Designing a minibinder against single strand binding protein

A loop phenylalanine, directly following another phenylalanine, marks this site on the target, single strand binding protein.

Target sequence: MLNSCTIQGRLAADPQLRQTTSGKSVCSFRVASTRNFGKEPETDWLDCVAWGQTGEFVSKYFQKGAQILLHGSIQTRQYQDKNGNNRKAVEINAERVFFCGGKQALSATDTPVQSRTVPSLGSSEFSGSFAPIEEDEDLPF

Starting 81-residue binder: GLFFELEEPAEEFLDAVDELLEGVDDEELRRLAREAVRDVIEHLRRNAGLEPGDRLRVAFDLDEEKKEVKIKDARPYRVSR

Predicted complex (target, then binder):
């Protein structure tokens, strides 16, 4: 039975990696995802979990504020709060995660024939001059 | 921090990273950067079905004071025929 979602957003805080009693890794994180309604965007705060190697990867290479693109499934969990009230949590099981840092979103189709030619690795590198000046500005622009 | 952005074939990517990092004097930071990129390549292989001949685009920052590597973007890239 199909249960599938794709979410893009930013981590609201550093991910929390833990292990179960059986030794499996699980990473908990929250994604802030903004809906665009013209003048005033709205933010959804989505609770996510990632298991095993995926969880470890998120814990290692993502941090508060990082953009993330994920594919997973929506799960509900019922629990009883400390006052005895029945509650329902909605969580996303992040099955695959991806970086999302440029203007081009992850595509389900191949890139067209005209490939992006970015500067090769030698053309943008200066050895020896990592002066504080770059601290004051982003890239030269 | 030092910012790097690279687009190369997947099978040549680590060699290209090593060449790019020759300008970085800190051996530990170079090792951490290479390790991070290798982890990212393996991750993309598992999650995106990376094939021989596919190209990658990876952007990362090196923080020389904190000895940290931050991956800013990493994605596979295919040229359609």
């Amino acid at each position: 039975m199909l249960n599938s979602c794709t979410i893009q957003g930013r981590l609201a805080a550093d991910p929390q990696l833990r292990q179960t009693t059986s030794g499996k890794s699980v990473c908990s994180f929250r994604v802030a995802s903004t809906r665009n309604f013209g003048k005033e965007p709205e933010t959804d705060w989505l609770d996510c979990v990632a298991w095993g190697q995926t969880g470890e990867f998120v814990s290692k290479y993502f941090q508060k504020g990082a953009q993330i693109l994920l594919h997973g499934s929506i799960q509900t969990r019922q629990y009883q709060d400390k006052n005895g009230n029945n509650r329902k949590a909605v969580e996303i099981n992040a099955e695959r995660v991806f970086f999302c840092g440029g203007k081009q979103a992850l595509s389900a189709t191949d890139t067209p024939v005209q490939s992006r030619t970015v500067p090769s690795l030698g053309s943008s590198e200066f050895s020896g001059s990592f002066a504080p000046i770059e601290e004051d500005e982003d890239l030269p622009f | 921090g030092l910012f790097f952005e690279l687009e190369e074939p997947a099978e040549e990517f680590l060699d290209a990273v090593d060449e790019l990092l020759e300008g970085v004097d800190d051996e530990e930071l170079r090792r951490l950067a290479r390790e991070a990129v290798r982890d990212v390549i393996e991750h993309l292989r598992r999650n995106a079905g990376l094939e021989p001949g596919d190209r990658l685009r990876v952007a990362f920052d090196l923080d020389e004071e904190k000895k940290e590597v931050k991956i800013k973007d990493a994605r596979p890239y295919r040229v359609s025929r």

The binder's second helix initially lies against target Phe57, Lys60 and Tyr61, while its third strand meets that loop residue, Phe99. All structures and binding effects here are computed estimates, untested by experiment. Each design mutates the best design so far, and only improvements carry forward.

Problem: Characterise the binding outcome of G23T.

Solution: Predicted binding is essentially unchanged. Neither glycine nor threonine at this loop position keeps contact with the target.

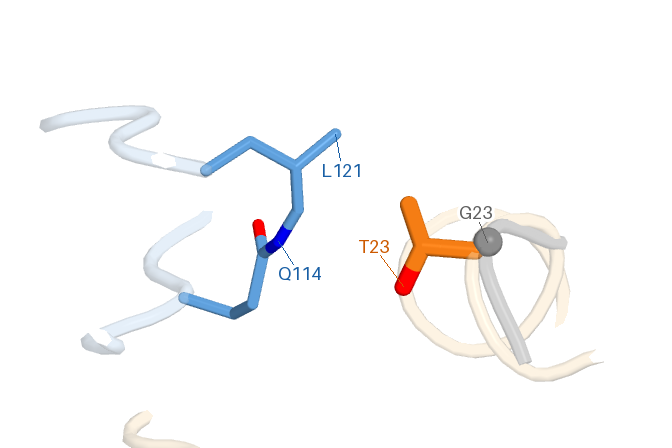
G23T near target Gln114 and Leu121, with the old residue gray, the new orange and the target's residues blue. Here and below, any dashes link polar atoms that lie close in one sampled model; the text counts only contacts that most of the models share.

Problem: Does A74E disrupt association with the target?

Solution: Yes, severe disruption is predicted. In the third strand, binder Ala74 rests against target Phe99, and the mutant cannot be placed reliably. A larger, charged group probably suits this close nonpolar contact poorly.

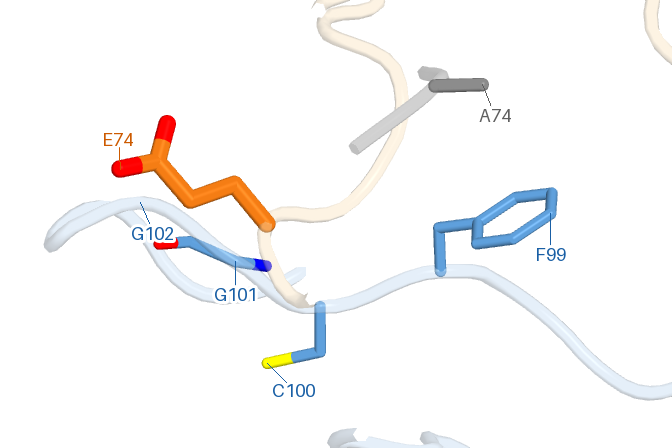
A74E overlaid on the earlier pose, near target Phe99, Cys100 and Gly101.

Problem: Do L20N and H43F make this a better binder?

Solution: No, a predicted worse one. First-helix Asn20 gains a hydrogen bond to target Gln114. Second-helix Phe43 still meets target Phe57 but cannot reproduce histidine's hydrogen bond to the target's Val97 backbone, and binder Glu35 loses its salt bridge to target Lys60. These losses may outweigh the new contacts.

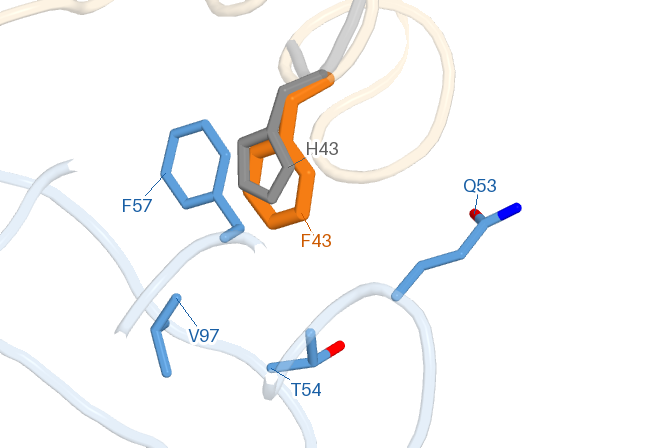
H43F beside target Phe57 and Val97.

Problem: Would E19L, H43Y and D73K be a gain or a loss for binding?

Solution: A large predicted loss, with no dependable binding arrangement. The original residues touch target Leu121, Phe57 and Gly101, respectively. Losing the backbone bond made by binder His43 may matter again, but no mutation is isolated.

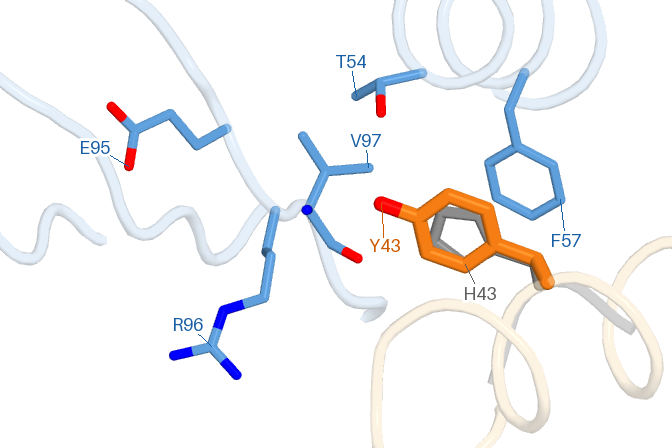
H43Y overlaid on the earlier pose, near target Phe57 and Val97.

Problem: Should one worry that A16L and R78E might wreck binding?

Solution: No, they seem to leave modelled binding alone. First-helix Leu16 gives up alanine's contact with target Leu121, which appears dispensable, and binder loop position 78 has no lasting contact either way.

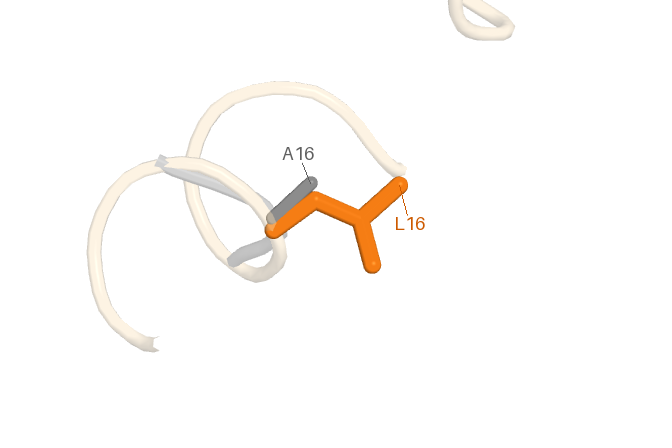
A16L, with no target residue near enough to show.

Problem: Characterise the binding outcome of F3H and N47F.

Solution: Improved predicted binding, so both are kept. Binder position 3 stays off the interface. Second-helix Phe47 still leans on target Arg96 but lacks Asn47's hydrogen bond to it and contact with target Phe98. The binder sits differently, and the contacts do not explain the gain.

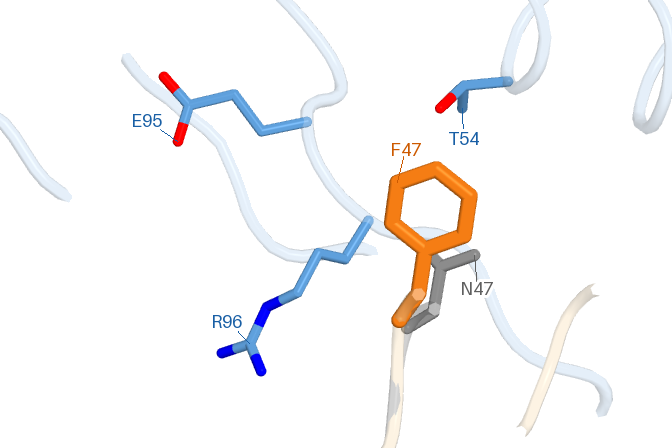
N47F beside target Thr54, Glu95 and Arg96.

Problem: Do L2I, D39N and R46E disrupt association?

Solution: Yes, modelled association suffers greatly, leaving the binder's placement uncertain. Binder Leu2 has no regular partner, but on the second helix Asp39 pairs with target Lys60 and Arg46 hydrogen-bonds to target Gln53. Removing one charge and reversing the other plausibly undermines these polar links.

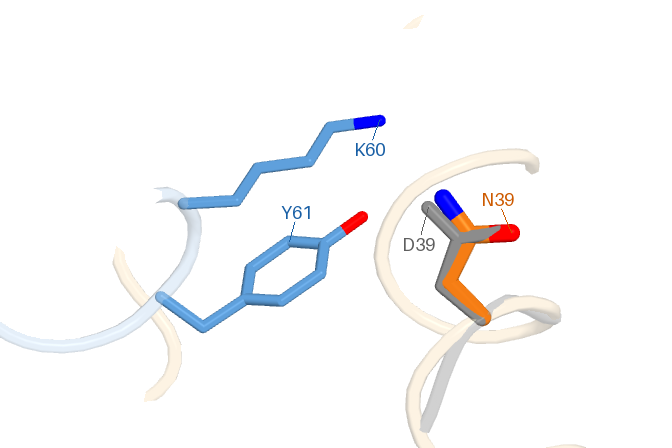
D39N overlaid on the earlier pose, near target Lys60 and Tyr61.

Problem: Does K70M make this a better binder?

Solution: No, it is predicted to be much the same. Lysine and methionine at this third-strand position both merely graze target Gln63.

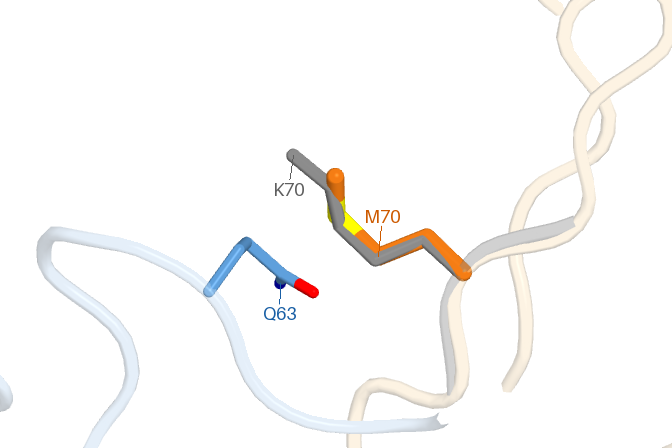
K70M beside target Gln63.

Problem: Would D63H and A74H be a gain or a loss?

Solution: A large computed loss, without a trustworthy complex. Binder Asp63, in the second strand, lies outside the interface, so the likelier cause is histidine crowding target Phe99 where alanine fits.

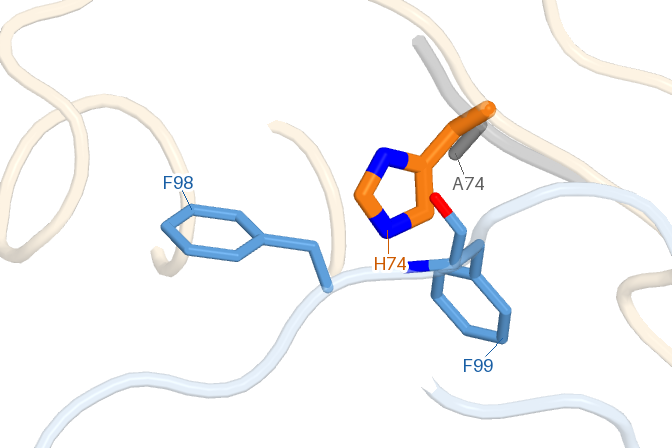
A74H overlaid on the earlier pose, near target Phe98 and Phe99.

Problem: Should one worry about binding with E68R and K70R?

Solution: No, little change is expected. On the third strand, position 68 still has no stable target partner, and Arg70, like lysine, only brushes target Gln63.

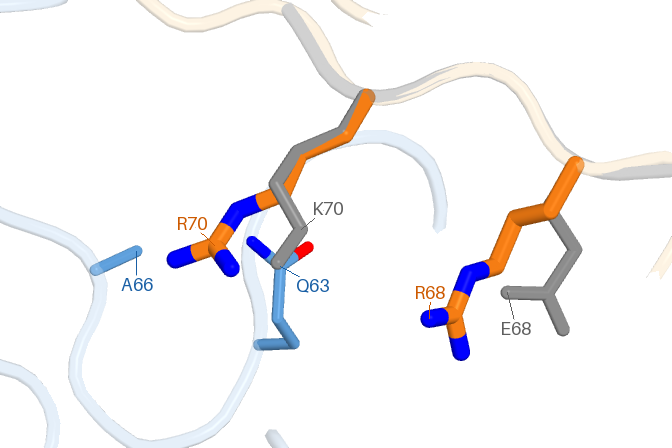
E68R and K70R near target Gln63 and Ala66.

Problem: Characterise the binding outcome of G1A and R75K.

Solution: Computed binding is about the same. The binder's first residue remains unengaged, while third-strand Lys75 loses arginine's hydrogen bond to the target's Cys100 backbone. That bond may be minor, or offset by new packing elsewhere.

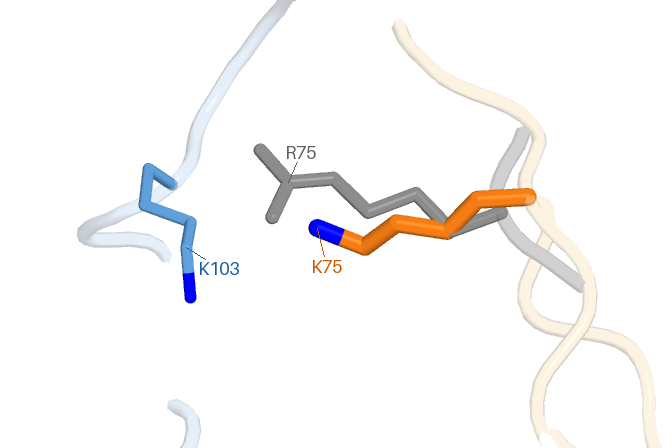
R75K near target Lys103.

Problem: Do D39H, K72W and D73L disrupt association?

Solution: Yes, drastically in the prediction, which yields no reliable placement. Binder Lys72 only skims the target, and Asp73 hydrogen-bonds to the target's Gly101 backbone. Removing binder Asp39, partner of target Lys60 and Tyr61, is a plausible cause, though the strand mutations may contribute.

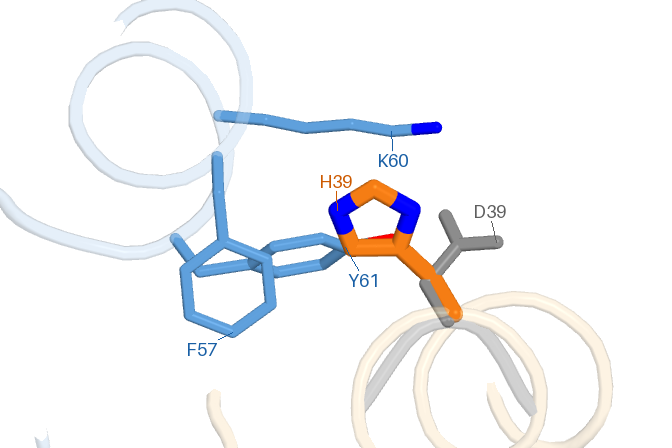
D39H overlaid on the earlier pose, near target Phe57, Lys60 and Tyr61.

Problem: Do L20A, F47Q and K72L make this a better binder?

Solution: Yes, they are predicted to, and all three carry forward. Binder positions 20 and 72 have little or no contact before or after. Gln47 keeps phenylalanine's packing on target Arg96, reaches target Phe98, and hydrogen-bonds to target Thr54 and the Glu95 and Val97 backbones. Its own backbone also bonds to target Arg96. An amide can satisfy exposed polar groups as a phenyl ring cannot, which may explain the shared gain.

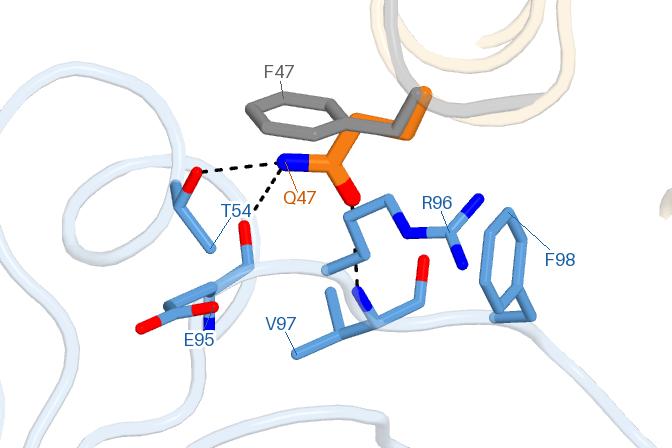
F47Q among target Thr54, Glu95, Arg96, Val97 and Phe98.

Problem: Would E7N and A74F be a gain or a loss?

Solution: A large predicted loss. First-strand position 7 stays out of contact. Binder Phe74 still meets target Phe99, but the binder docks differently, suggesting that even nonpolar bulk fits badly here.

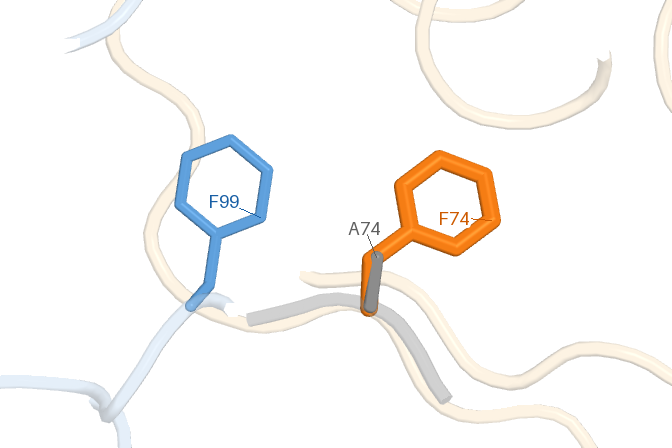
A74F beside target Phe99.

Problem: Should one worry that D39Y, A74K and R78Q might wreck binding?

Solution: Yes, binding is predicted to worsen sharply, and no credible complex emerges. Binder Arg78 is unengaged, but the other mutations remove the charge facing target Lys60 and put a long, charged chain beside target Phe99. Either could be responsible.

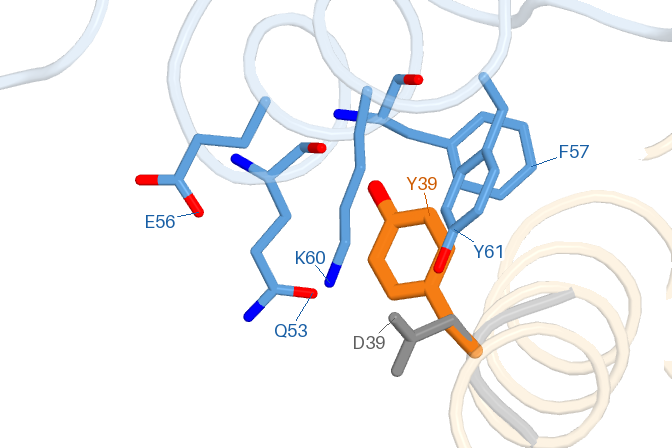
D39Y overlaid on the earlier pose, near target Phe57, Lys60 and Tyr61.

Problem: Characterise the binding outcome of H43A, R75I and P76H.

Solution: Impaired predicted binding. Binder Ala43 still touches target Phe57 but loses the bond to the target's Val97 backbone. Binder Ile75 drops arginine's bond to the target's Gly101 backbone, though binder Asp73 gains one, and position 76 stays uninvolved. Binder Gln47 also releases target Thr54, so weaker hydrogen bonding is a reasonable explanation.

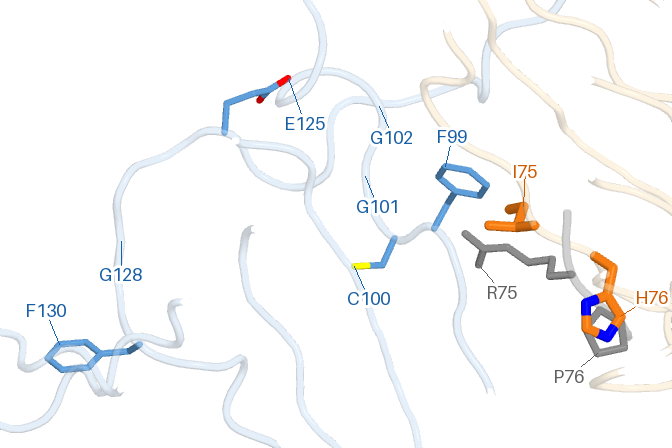
R75I and P76H near target Phe99, Cys100 and Gly101.

Problem: Do R57W and P76M disrupt association?

Solution: No, modelled association is largely unaffected. The binder's second-strand Trp57 adds a contact with target Lys103 to no evident benefit, while its position 76 remains off the interface.

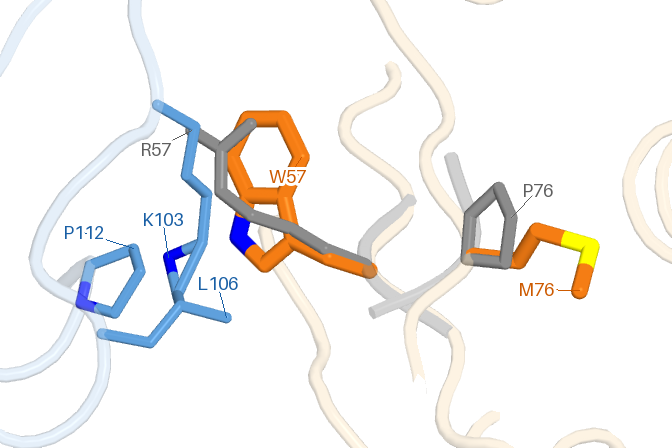
R57W and P76M with target Lys103, Leu106 and Pro112.

Problem: Does L44Y make this a better binder?

Solution: Yes, it is predicted to, and it is kept. Leucine at this second-helix position hardly reaches target Phe98, whereas tyrosine lies against it and hydrogen-bonds to the target's Phe99 backbone. This lone mutation earns the credit, probably because it offers both an aromatic ring and a hydroxyl.

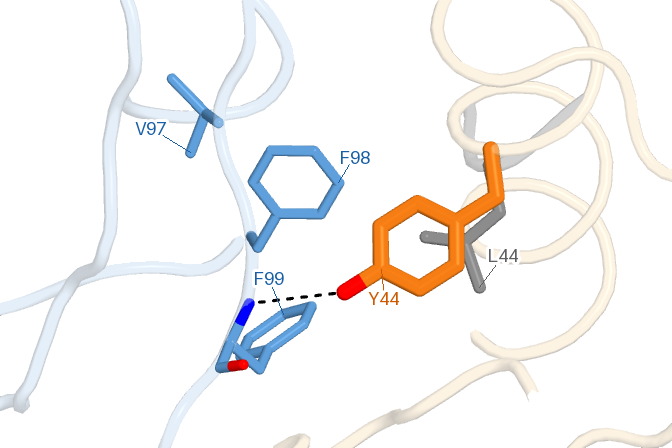
L44Y beside target Val97, Phe98 and Phe99.

The best design overall carries F3H, L20A, L44Y, N47Q (by way of phenylalanine) and K72L. Its interface is modelled with confidence, and its predicted binding is far better than the starting design's.

Final sequence: GLHFELEEPAEEFLDAVDEALEGVDDEELRRLAREAVRDVIEHYRRQAGLEPGDRLRVAFDLDEEKKEVKILDARPYRVSR

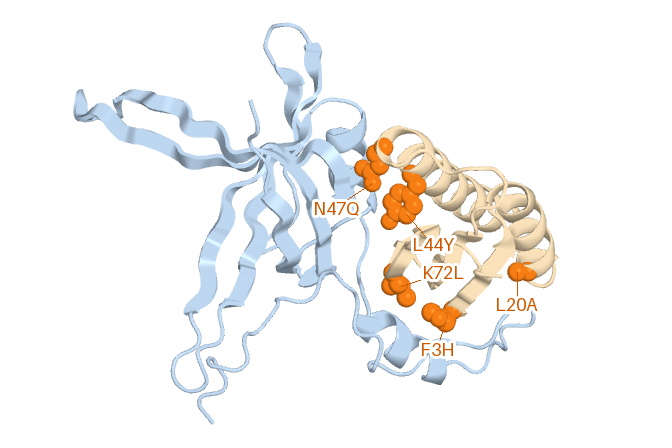
The final complex, with the target pale blue, the binder pale orange and side chains that differ from the start as orange spheres.

The predictions favor a helix that covers the target's aromatic residues while hydrogen-bonding to the nearby backbone. Binder His43, Tyr44 and Gln47 do both, around target Phe57 and the stretch from Arg96 to Phe99. Acidic binder residues 35 and 39 pair with target Lys60, and binder Arg46 bonds to target Gln53 and Thr54. The binder's nonpolar Ala36, Val40, Ile71 and Ala74 cover target Phe57, Tyr61 and Phe99.

The predictions also favor keeping binder position 74 small and avoiding replacement of Asp39 or His43, although those two are only ever mutated alongside other residues. Changes at the fringe, such as binder position 70, offer little expected benefit.